A nanobody against a DUF4325 domain-containing protein: a review of the design, round by round

The target is a DUF4325 domain-containing protein from an unclassified member of the Elusimicrobiota, and the sequence used may be a single domain of it. The binder is a nanobody of 117 residues. Nothing here comes from an assay: structures and binding outcomes alike are computed by a structure prediction model. Both chains are numbered sequentially from their first residue.

Target sequence: MTDNNDTAARISIREVCGDAPLTGTSGIKIHKLIVSHWAASKSVEVDFAKVRPSPTFLHEAIGRLIGQFPKAEIVAKLRLSGLSALDKKTLNGIVVNQYHALVNAEKLKNRPRIIPKLKE

Starting binder sequence: QVQLQESGGGLVQAGGSLRLSCKASGITEPPDIMTWYRQAPGKERELVALIVGDDKTVTVDSVKGRFTISRDNVQNTVYLEMNNLKPEDTAVYYCNADDIYRGADYWGQGTQVTVSS

Co-folded model of the target and the binder:
Amino acid sequence: MTDNNDTAARISIREVCGDAPLTGTSGIKIHKLIVSHWAASKSVEVDFAKVRPSPTFLHEAIGRLIGQFPKAEIVAKLRLSGLSALDKKTLNGIVVNQYHALVNAEKLKNRPRIIPKLKE
Amino acid sequence: QVQLQESGGGLVQAGGSLRLSCKASGITEPPDIMTWYRQAPGKERELVALIVGDDKTVTVDSVKGRFTISRDNVQNTVYLEMNNLKPEDTAVYYCNADDIYRGADYWGQGTQVTVSS
């Protein structure tokens, strides 16, 4: 926990999505909420308690962030809770696939990978 | 408090091999993502390889086929096996552990690798 002026937002998947299937559309909704809180300078906790996310949901909600934001920023601003062991394993596979895609995209662009300096 | 300690660096001739280790202490569960970065003098720190979970790995193309990342969760240690070393591999190598599930990000102090021609 830093002693910066950061505030934290909590996203309950169950509260936001209700009984809706946790698929691509629901995942995009969660992704947009995460990004909107980050734009308002809030870190985010996403609570997966008592839900059954599909792999597509996990990709759209969380996995896509890896291609859009530096690893250090994601780690500083995102916390996930309530994931089952099986869902964590699924997400780990998605995370690896996203880093594979990122490395391949950097090679195709012929650009060095940049690790940004962290803001205070 | 989590601490990461790199070891295994040193001076090696081109074509040689080194094995870097990064031991994590003060942890209650193995970090989900362990990453090796390197930084040559005057250059930006760059990703070399990462491992997610037990055995899912990514290696950047410049070292693919020469470097292999692995981990031992019993000893809380991640390894970077470096083969066919080249002078351009000369850098300080840093171990990073992060746990997106807990929002934690830890760095080691670095270990120097010097590859002479």

The site on the target is mostly helical, with a strand and a loop contributing. It mixes greasy side chains (Val75, Leu80, Leu83, Leu91, Val95, Val96, Tyr99, Val103) with polar Asn92 and His100 and the positive charges of Lys71, Lys88 and Lys107.

The starting nanobody meets this surface with its second and third binding loops. In the second, the binder's Leu50 rests on target Tyr99, Val52 on Asn92, Val95 and Val96, Lys56 on Gly93 and Val96, and Val58 on Tyr99, His100 and Val103. Nearby, the binder's Asp61 pairs its charge with target Lys107. In the third loop, Asn96 hydrogen-bonds to target Lys71, Asp98 forms a salt bridge with the same lysine, Ile100 pairs backbone to backbone with Leu80, and Tyr101 covers Leu80, Leu83, Lys88 and Leu91 while hydrogen-bonding to Asn92.

The first round swaps aspartate 105 to glutamate, in the binder's third loop. The predicted effect on binding is neutral, so the starting design stays the best so far. Asp105 sits against target Val75; Glu105 makes only slight contact with Lys71, Ala72 and Val75. The two side chains carry the same charge and differ little in size, which probably explains the small effect.

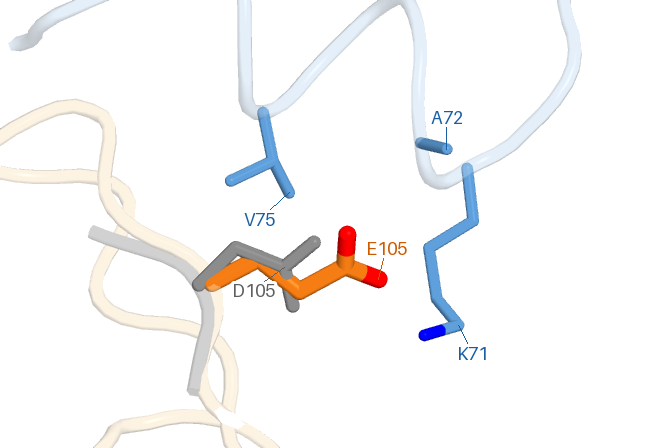
Aspartate 105 to glutamate, with the old side chain in gray, the new one in orange and target residues Lys71, Ala72 and Val75 in blue. Throughout, dashed lines are the polar contacts of just the one model drawn; the discussion ignores those that don't recur across predictions.

The next round alters the binder by two swaps together, valine 58 to tyrosine and isoleucine 100 to phenylalanine. Its modelled grip on the target is thereby loosened, and the pair is dropped. Val58 covers target Tyr99, His100 and Val103, and Ile100 holds the backbone pairing with Leu80. With both replaced, the model finds no placement it trusts. Both newcomers are bulkier and may not fit, but the round cannot say which does the harm.

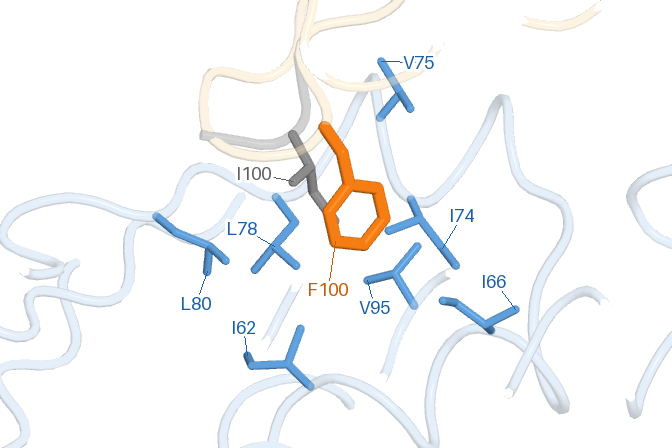
Isoleucine 100 to phenylalanine, shown with target residues Ile62, Ile66, Ile74, Val75, Leu78, Leu80 and Val95.

Round three joins arginine 102 to isoleucine with glycine 103 to phenylalanine, side by side in the third loop. This double change is predicted to hurt binding, and the starting design remains the best. Beforehand, Arg102 lightly touches target Arg79, and Gly103 lies close to Val75, Leu78 and Arg79. Afterwards the complex has no dependable arrangement. A large ring where glycine had no side chain may be too much bulk, though the two effects are not separated.

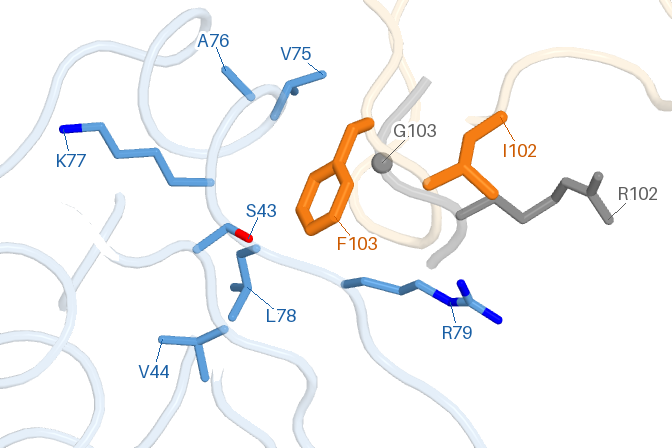
Glycine 103 to phenylalanine and arginine 102 to isoleucine, shown with target residues Ser43, Val44, Val75, Ala76, Lys77, Leu78 and Arg79.

Round four swaps isoleucine 33 to proline, in the binder's first loop. Predicted binding strength for this variant seems lower than for the best design so far, so it is set aside. Ile33 has only a light contact with target Val95, and with proline the model no longer places the binder reliably. So small a contact hardly explains the loss; proline's rigidity may disturb the loop itself.

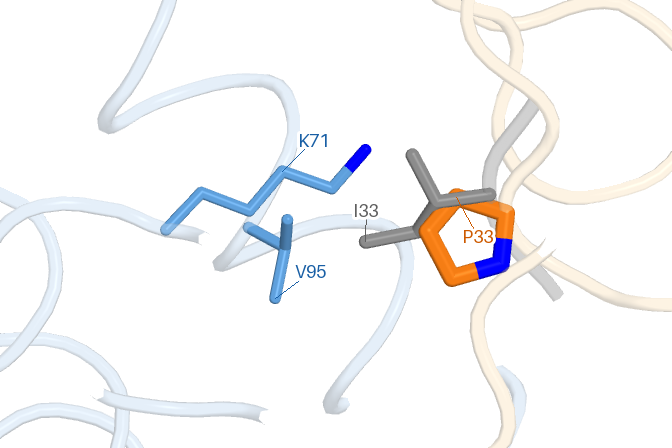
Isoleucine 33 to proline, shown with target residues Lys71 and Val95.

Round five builds an aspartate 98 to valine variant from the same starting design. Toward the target, it is predicted to be neither stronger nor weaker, and it is not carried forward. Asp98 bridges to target Lys71 and rests on Val75. Val98 keeps the Val75 contact but has no charge to offer the lysine, and the backbone pairing between the binder's Ile100 and target Leu80 also disappears. That binding holds level suggests the salt bridge contributes little overall.

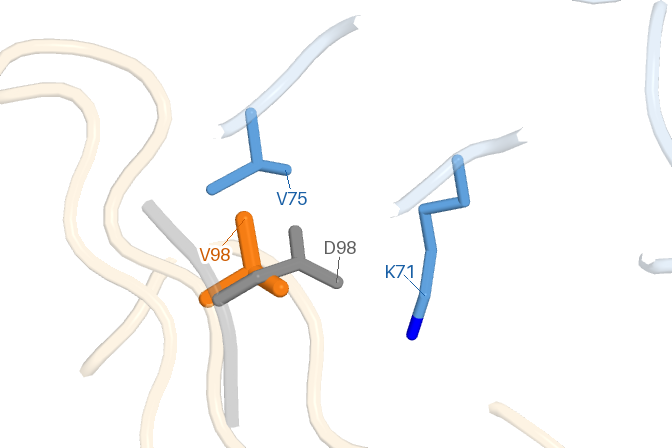
Aspartate 98 to valine, shown with target residues Lys71 and Val75.

Round six swaps lysine 56 to phenylalanine, in the second loop. After it, the binder is expected to show a loss in affinity relative to the best design so far, which stands. Lys56 lies along target Gly93 and Val96, and the phenylalanine version has no trustworthy pose. The flat, rigid ring probably cannot replace lysine's long, flexible chain here.

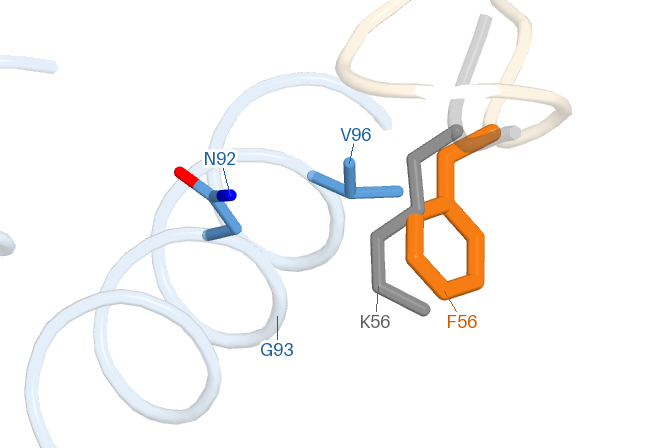
Lysine 56 to phenylalanine, shown with target residues Asn92, Gly93 and Val96.

Round seven swaps tyrosine 101 to glutamate. The predicted effect on binding is detrimental, and the starting design is kept. Tyr101 is the binder's broadest single contact, covering target Leu80, Leu83, Lys88 and Leu91 and hydrogen-bonding to Asn92. With glutamate, no confident arrangement survives. A charged side chain without an aromatic ring is likely a poor match for those leucines, even with a lysine nearby.

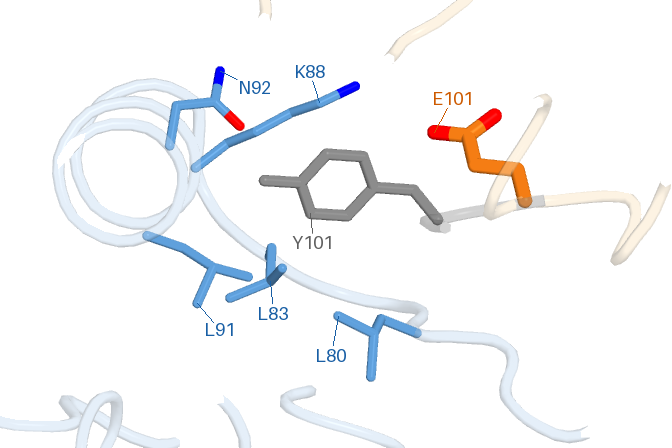
Tyrosine 101 to glutamate, shown with target residues Leu80, Leu83, Lys88, Leu91 and Asn92.

In round eight the binder is altered by aspartate 32 to glutamate, in the first loop. Its grip on the target is predicted to be tightened, and this becomes the best design so far. Asp32 only grazes target Lys88 and Asn92, whereas Glu32 hydrogen-bonds to Asn92 and lies against it. The extra length probably lets the side chain reach. Elsewhere, the binder's Val60 gains a contact with target Val103.

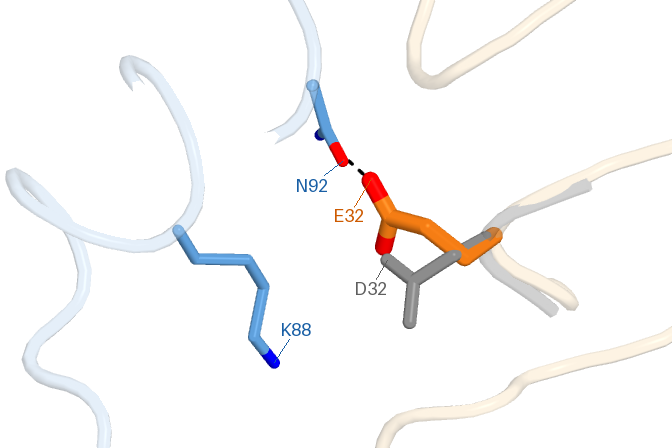
Aspartate 32 to glutamate, shown with target residues Lys88 and Asn92.

Round nine, working from the Glu32 design, swaps valine 58 to alanine. The change is predicted to hurt binding badly, and it is rejected. Val58 fills in against target Tyr99, His100 and Val103; with alanine, the model loses its confident pose altogether. Alanine is smaller and probably leaves that greasy contact underfilled.

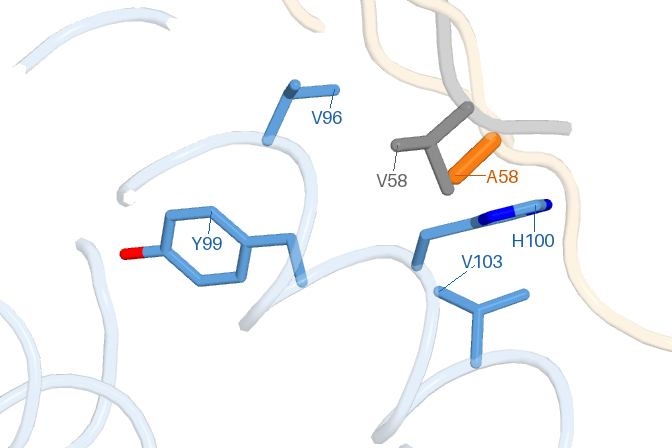
Valine 58 to alanine, shown with target residues Val96, Tyr99, His100 and Val103.

Round ten returns to lysine 56 to phenylalanine and adds arginine 102 to tryptophan. Predicted binding strength for this double variant seems far lower than for the best design so far, so Glu32 alone is retained. Lys56 again gives up its place on target Gly93 and Val96, and Arg102, which sits near the like charge of Lys88, is replaced by a large aromatic. No reliable pose results. Phenylalanine 56 is already unfavorable by itself in the earlier background; what tryptophan adds is not isolated.

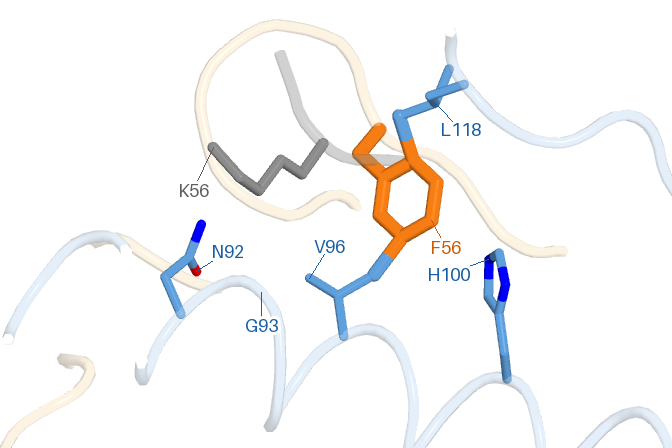
Lysine 56 to phenylalanine, shown with target residues Asn92, Gly93, Val96, His100 and Leu118.

Round eleven builds an aspartate 98 to serine variant from the Glu32 design. Toward the target, it is predicted to be the stronger binder, and it becomes the best so far. The salt bridge to target Lys71 gives way to a hydrogen bond, and the contact with Val75 remains. The binder's Val58 and Val60 both lose their contact with Val103. Serine is small and still polar, which seems to suit the spot, but the contacts alone do not show why it outdoes aspartate.

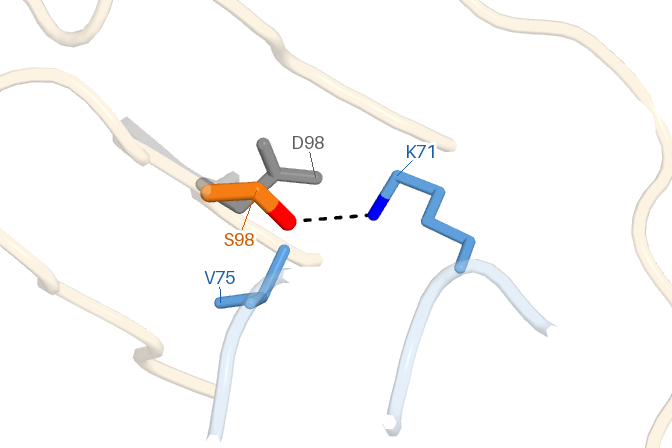
Aspartate 98 to serine, shown with target residues Lys71 and Val75.

Round twelve combines alanine 104 to leucine with aspartate 105 to glutamate. After these swaps, the binder is expected to show a gain in affinity over the best design so far, and both are carried forward. Leu104 touches target Val75 as lightly as Ala104 did. Glu105 now forms a salt bridge with Lys71 and rests on Ala72, where Asp105 rested on Val75. The binder's Val58 regains Val103 and Tyr101 gains a hydrogen bond to the backbone of Lys88, while Glu32 loses its bond to Asn92. Glutamate 105 alone was neutral in the starting design, so the gain may need the pair or the newer background.

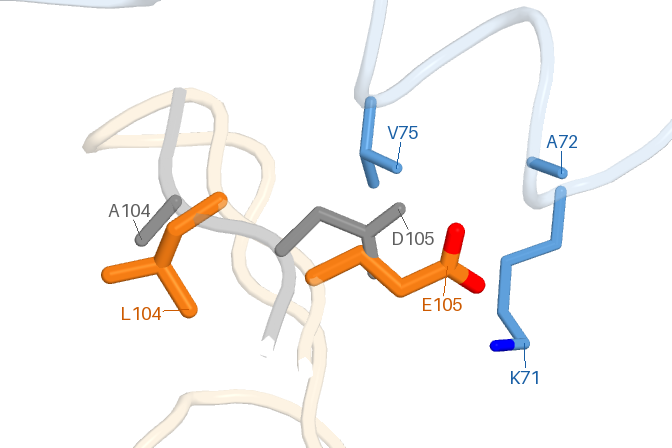
Aspartate 105 to glutamate and alanine 104 to leucine, shown with target residues Lys71, Ala72 and Val75.

Round thirteen pairs leucine 50 to tryptophan with serine 98 to threonine. The predicted effect on binding is strongly detrimental, and neither swap is kept. Leu50 rests on target Tyr99 and Ser98 hydrogen-bonds to Lys71; with both changed, the pose is no longer credible. Tryptophan is much larger than leucine and may crowd the site, but threonine's share is unknown.

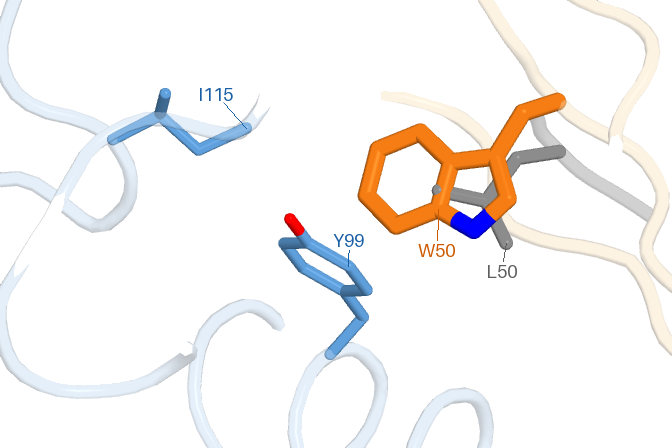
Leucine 50 to tryptophan, shown with target residues Tyr99 and Ile115.

In round fourteen the binder is altered by arginine 102 to tyrosine. Its grip on the target is predicted to be loosened, so arginine stays. Tyr102 makes light contact with target Arg79 and Lys88, where Arg102 touched only Arg79. The binder's Glu32 recovers its hydrogen bond to Asn92, while Glu105 comes away from Ala72. These modest shifts do not really account for the weaker result.

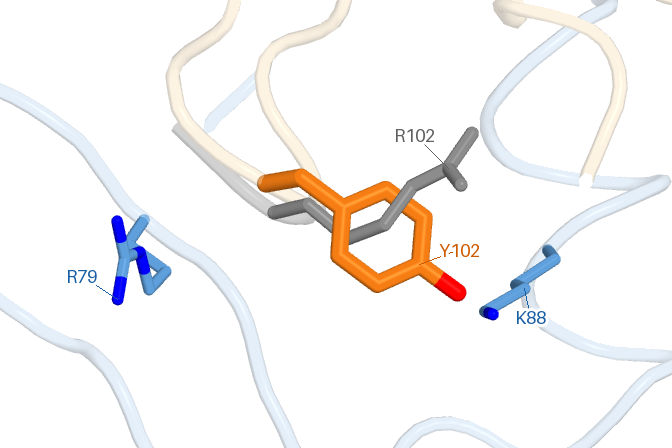
Arginine 102 to tyrosine, shown with target residues Arg79 and Lys88.

Round fifteen swaps isoleucine 100 to valine. The change is predicted to hurt binding badly, and it is dropped. Val100 keeps both the backbone pairing and the contact with target Leu80, and even adds Val75. The losses lie elsewhere on the binder: Val52 leaves Val95, Tyr101 loses its bond to the Lys88 backbone, and Glu105 loses its salt bridge with Lys71. Valine's slightly smaller side chain may let the fit slip, though so large a drop is not fully explained.

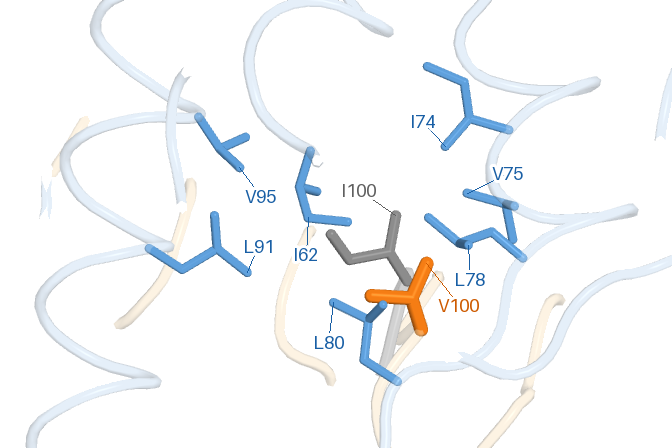
Isoleucine 100 to valine, shown with target residues Ile62, Ile74, Val75, Leu78, Leu80, Leu91 and Val95.

Round sixteen swaps glutamate 32 to glutamine. Predicted binding strength for this variant seems higher than for the best design so far, and it takes that place. Glu32 at this stage only brushes target Asn92 and Val95; Gln32 hydrogen-bonds to Asn92. Meanwhile the binder's Glu105 loses both its salt bridge with Lys71 and its contact with Ala72. An uncharged, polar side chain of the same length appears to suit a neutral asparagine.

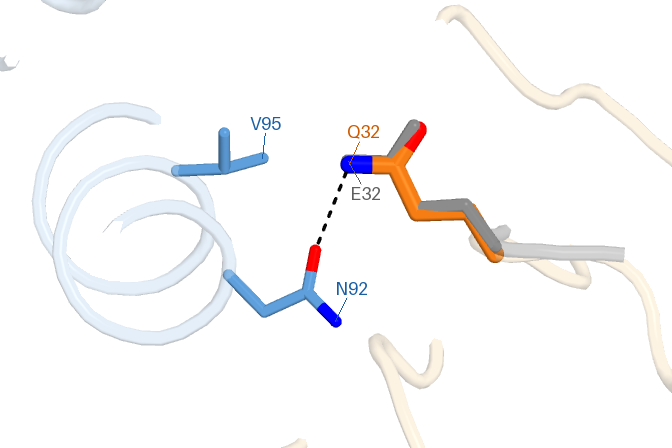
Glutamate 32 to glutamine, shown with target residues Asn92 and Val95.

Round seventeen builds a glycine 103 to serine variant from the Gln32 design. Toward the target, it is predicted to be neither stronger nor weaker, and glycine is retained. Gly103 sits lightly by target Leu78 and Arg79. Ser103 hydrogen-bonds to the backbone of Val75 and Leu78 and rests on Arg79. The contacts do not explain why these apparent gains bring no benefit.

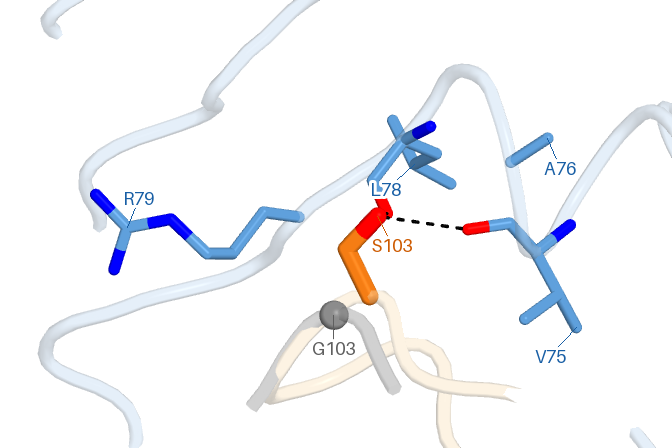
Glycine 103 to serine, shown with target residues Val75, Ala76, Leu78 and Arg79.

Round eighteen swaps glutamine 32 to tyrosine. After it, the binder is expected to show a large loss in affinity relative to the best design so far, and glutamine stays. Tyr32 keeps the hydrogen bond to target Asn92 and leans on it as well. But the binder's Tyr101 loses its contact with Leu91 and its hydrogen bonds to Asn92 and the Lys88 backbone. The bulky ring may be displacing Tyr101.

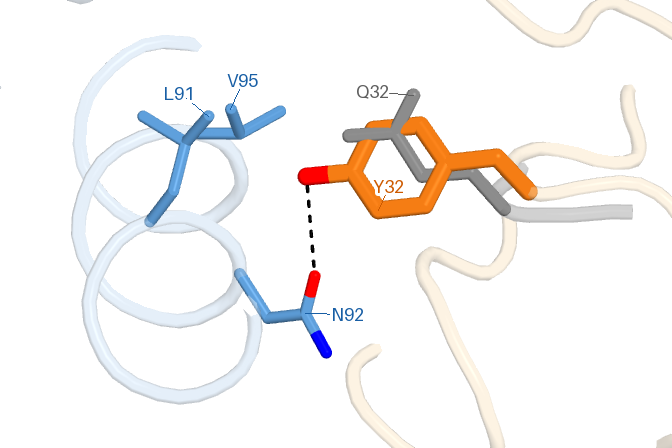
Glutamine 32 to tyrosine, shown with target residues Leu91, Asn92 and Val95.

The best design overall is therefore the one from round sixteen. It differs from the start by glutamine 32, serine 98, leucine 104 and glutamate 105, and is predicted to bind far more strongly than the starting nanobody.

Final binder sequence: QVQLQESGGGLVQAGGSLRLSCKASGITEPPQIMTWYRQAPGKERELVALIVGDDKTVTVDSVKGRFTISRDNVQNTVYLEMNNLKPEDTAVYYCNASDIYRGLEYWGQGTQVTVSS

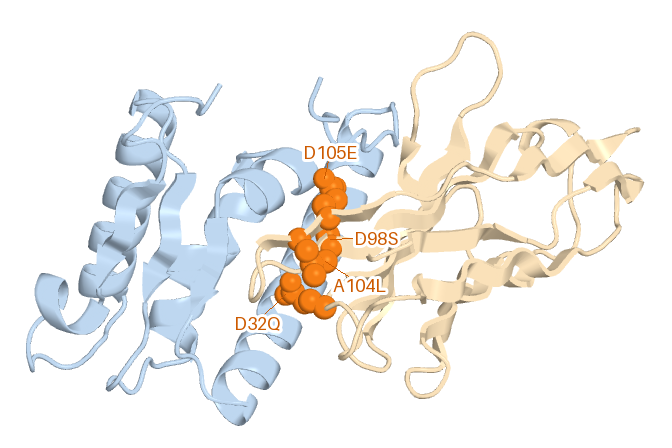
The whole final complex, with the target in pale blue, the binder in pale orange and the side chains that differ from the start as orange spheres.

What this target wants, as far as the predictions go, is a close greasy fit with a few well-placed polar contacts. On the binder, they favor tyrosine at 101, over the target's leucines and Asn92, and not glutamate. They favor valine at 58, against Tyr99, His100 and Val103: alanine is much worse, and tyrosine fails in company with another swap. They favor isoleucine at 100, since even valine costs a great deal.

At 32, next to Asn92, they favor a side chain long enough to hydrogen-bond, with glutamine ahead of glutamate, glutamate ahead of aspartate, and tyrosine best avoided. At 98, small and polar serine is preferred by Lys71 and Val75; valine merely matches aspartate, and threonine is tested only alongside tryptophan 50. Lysine at 56 and arginine at 102 are worth keeping, since aromatic replacements do not help at either, and proline at 33 is best avoided. Glycine 103 gains nothing from serine. Leucine 104 with glutamate 105 is favored as a pair, with the credit unassigned; the Lys71 salt bridge is not essential to it, because the final design does without that bridge. Leucine 50 is best left alone for now, as its only replacement comes in a failed pair. Val52, Asp61 and Asn96 hold contacts from start to finish but are never varied, so their importance remains an open question.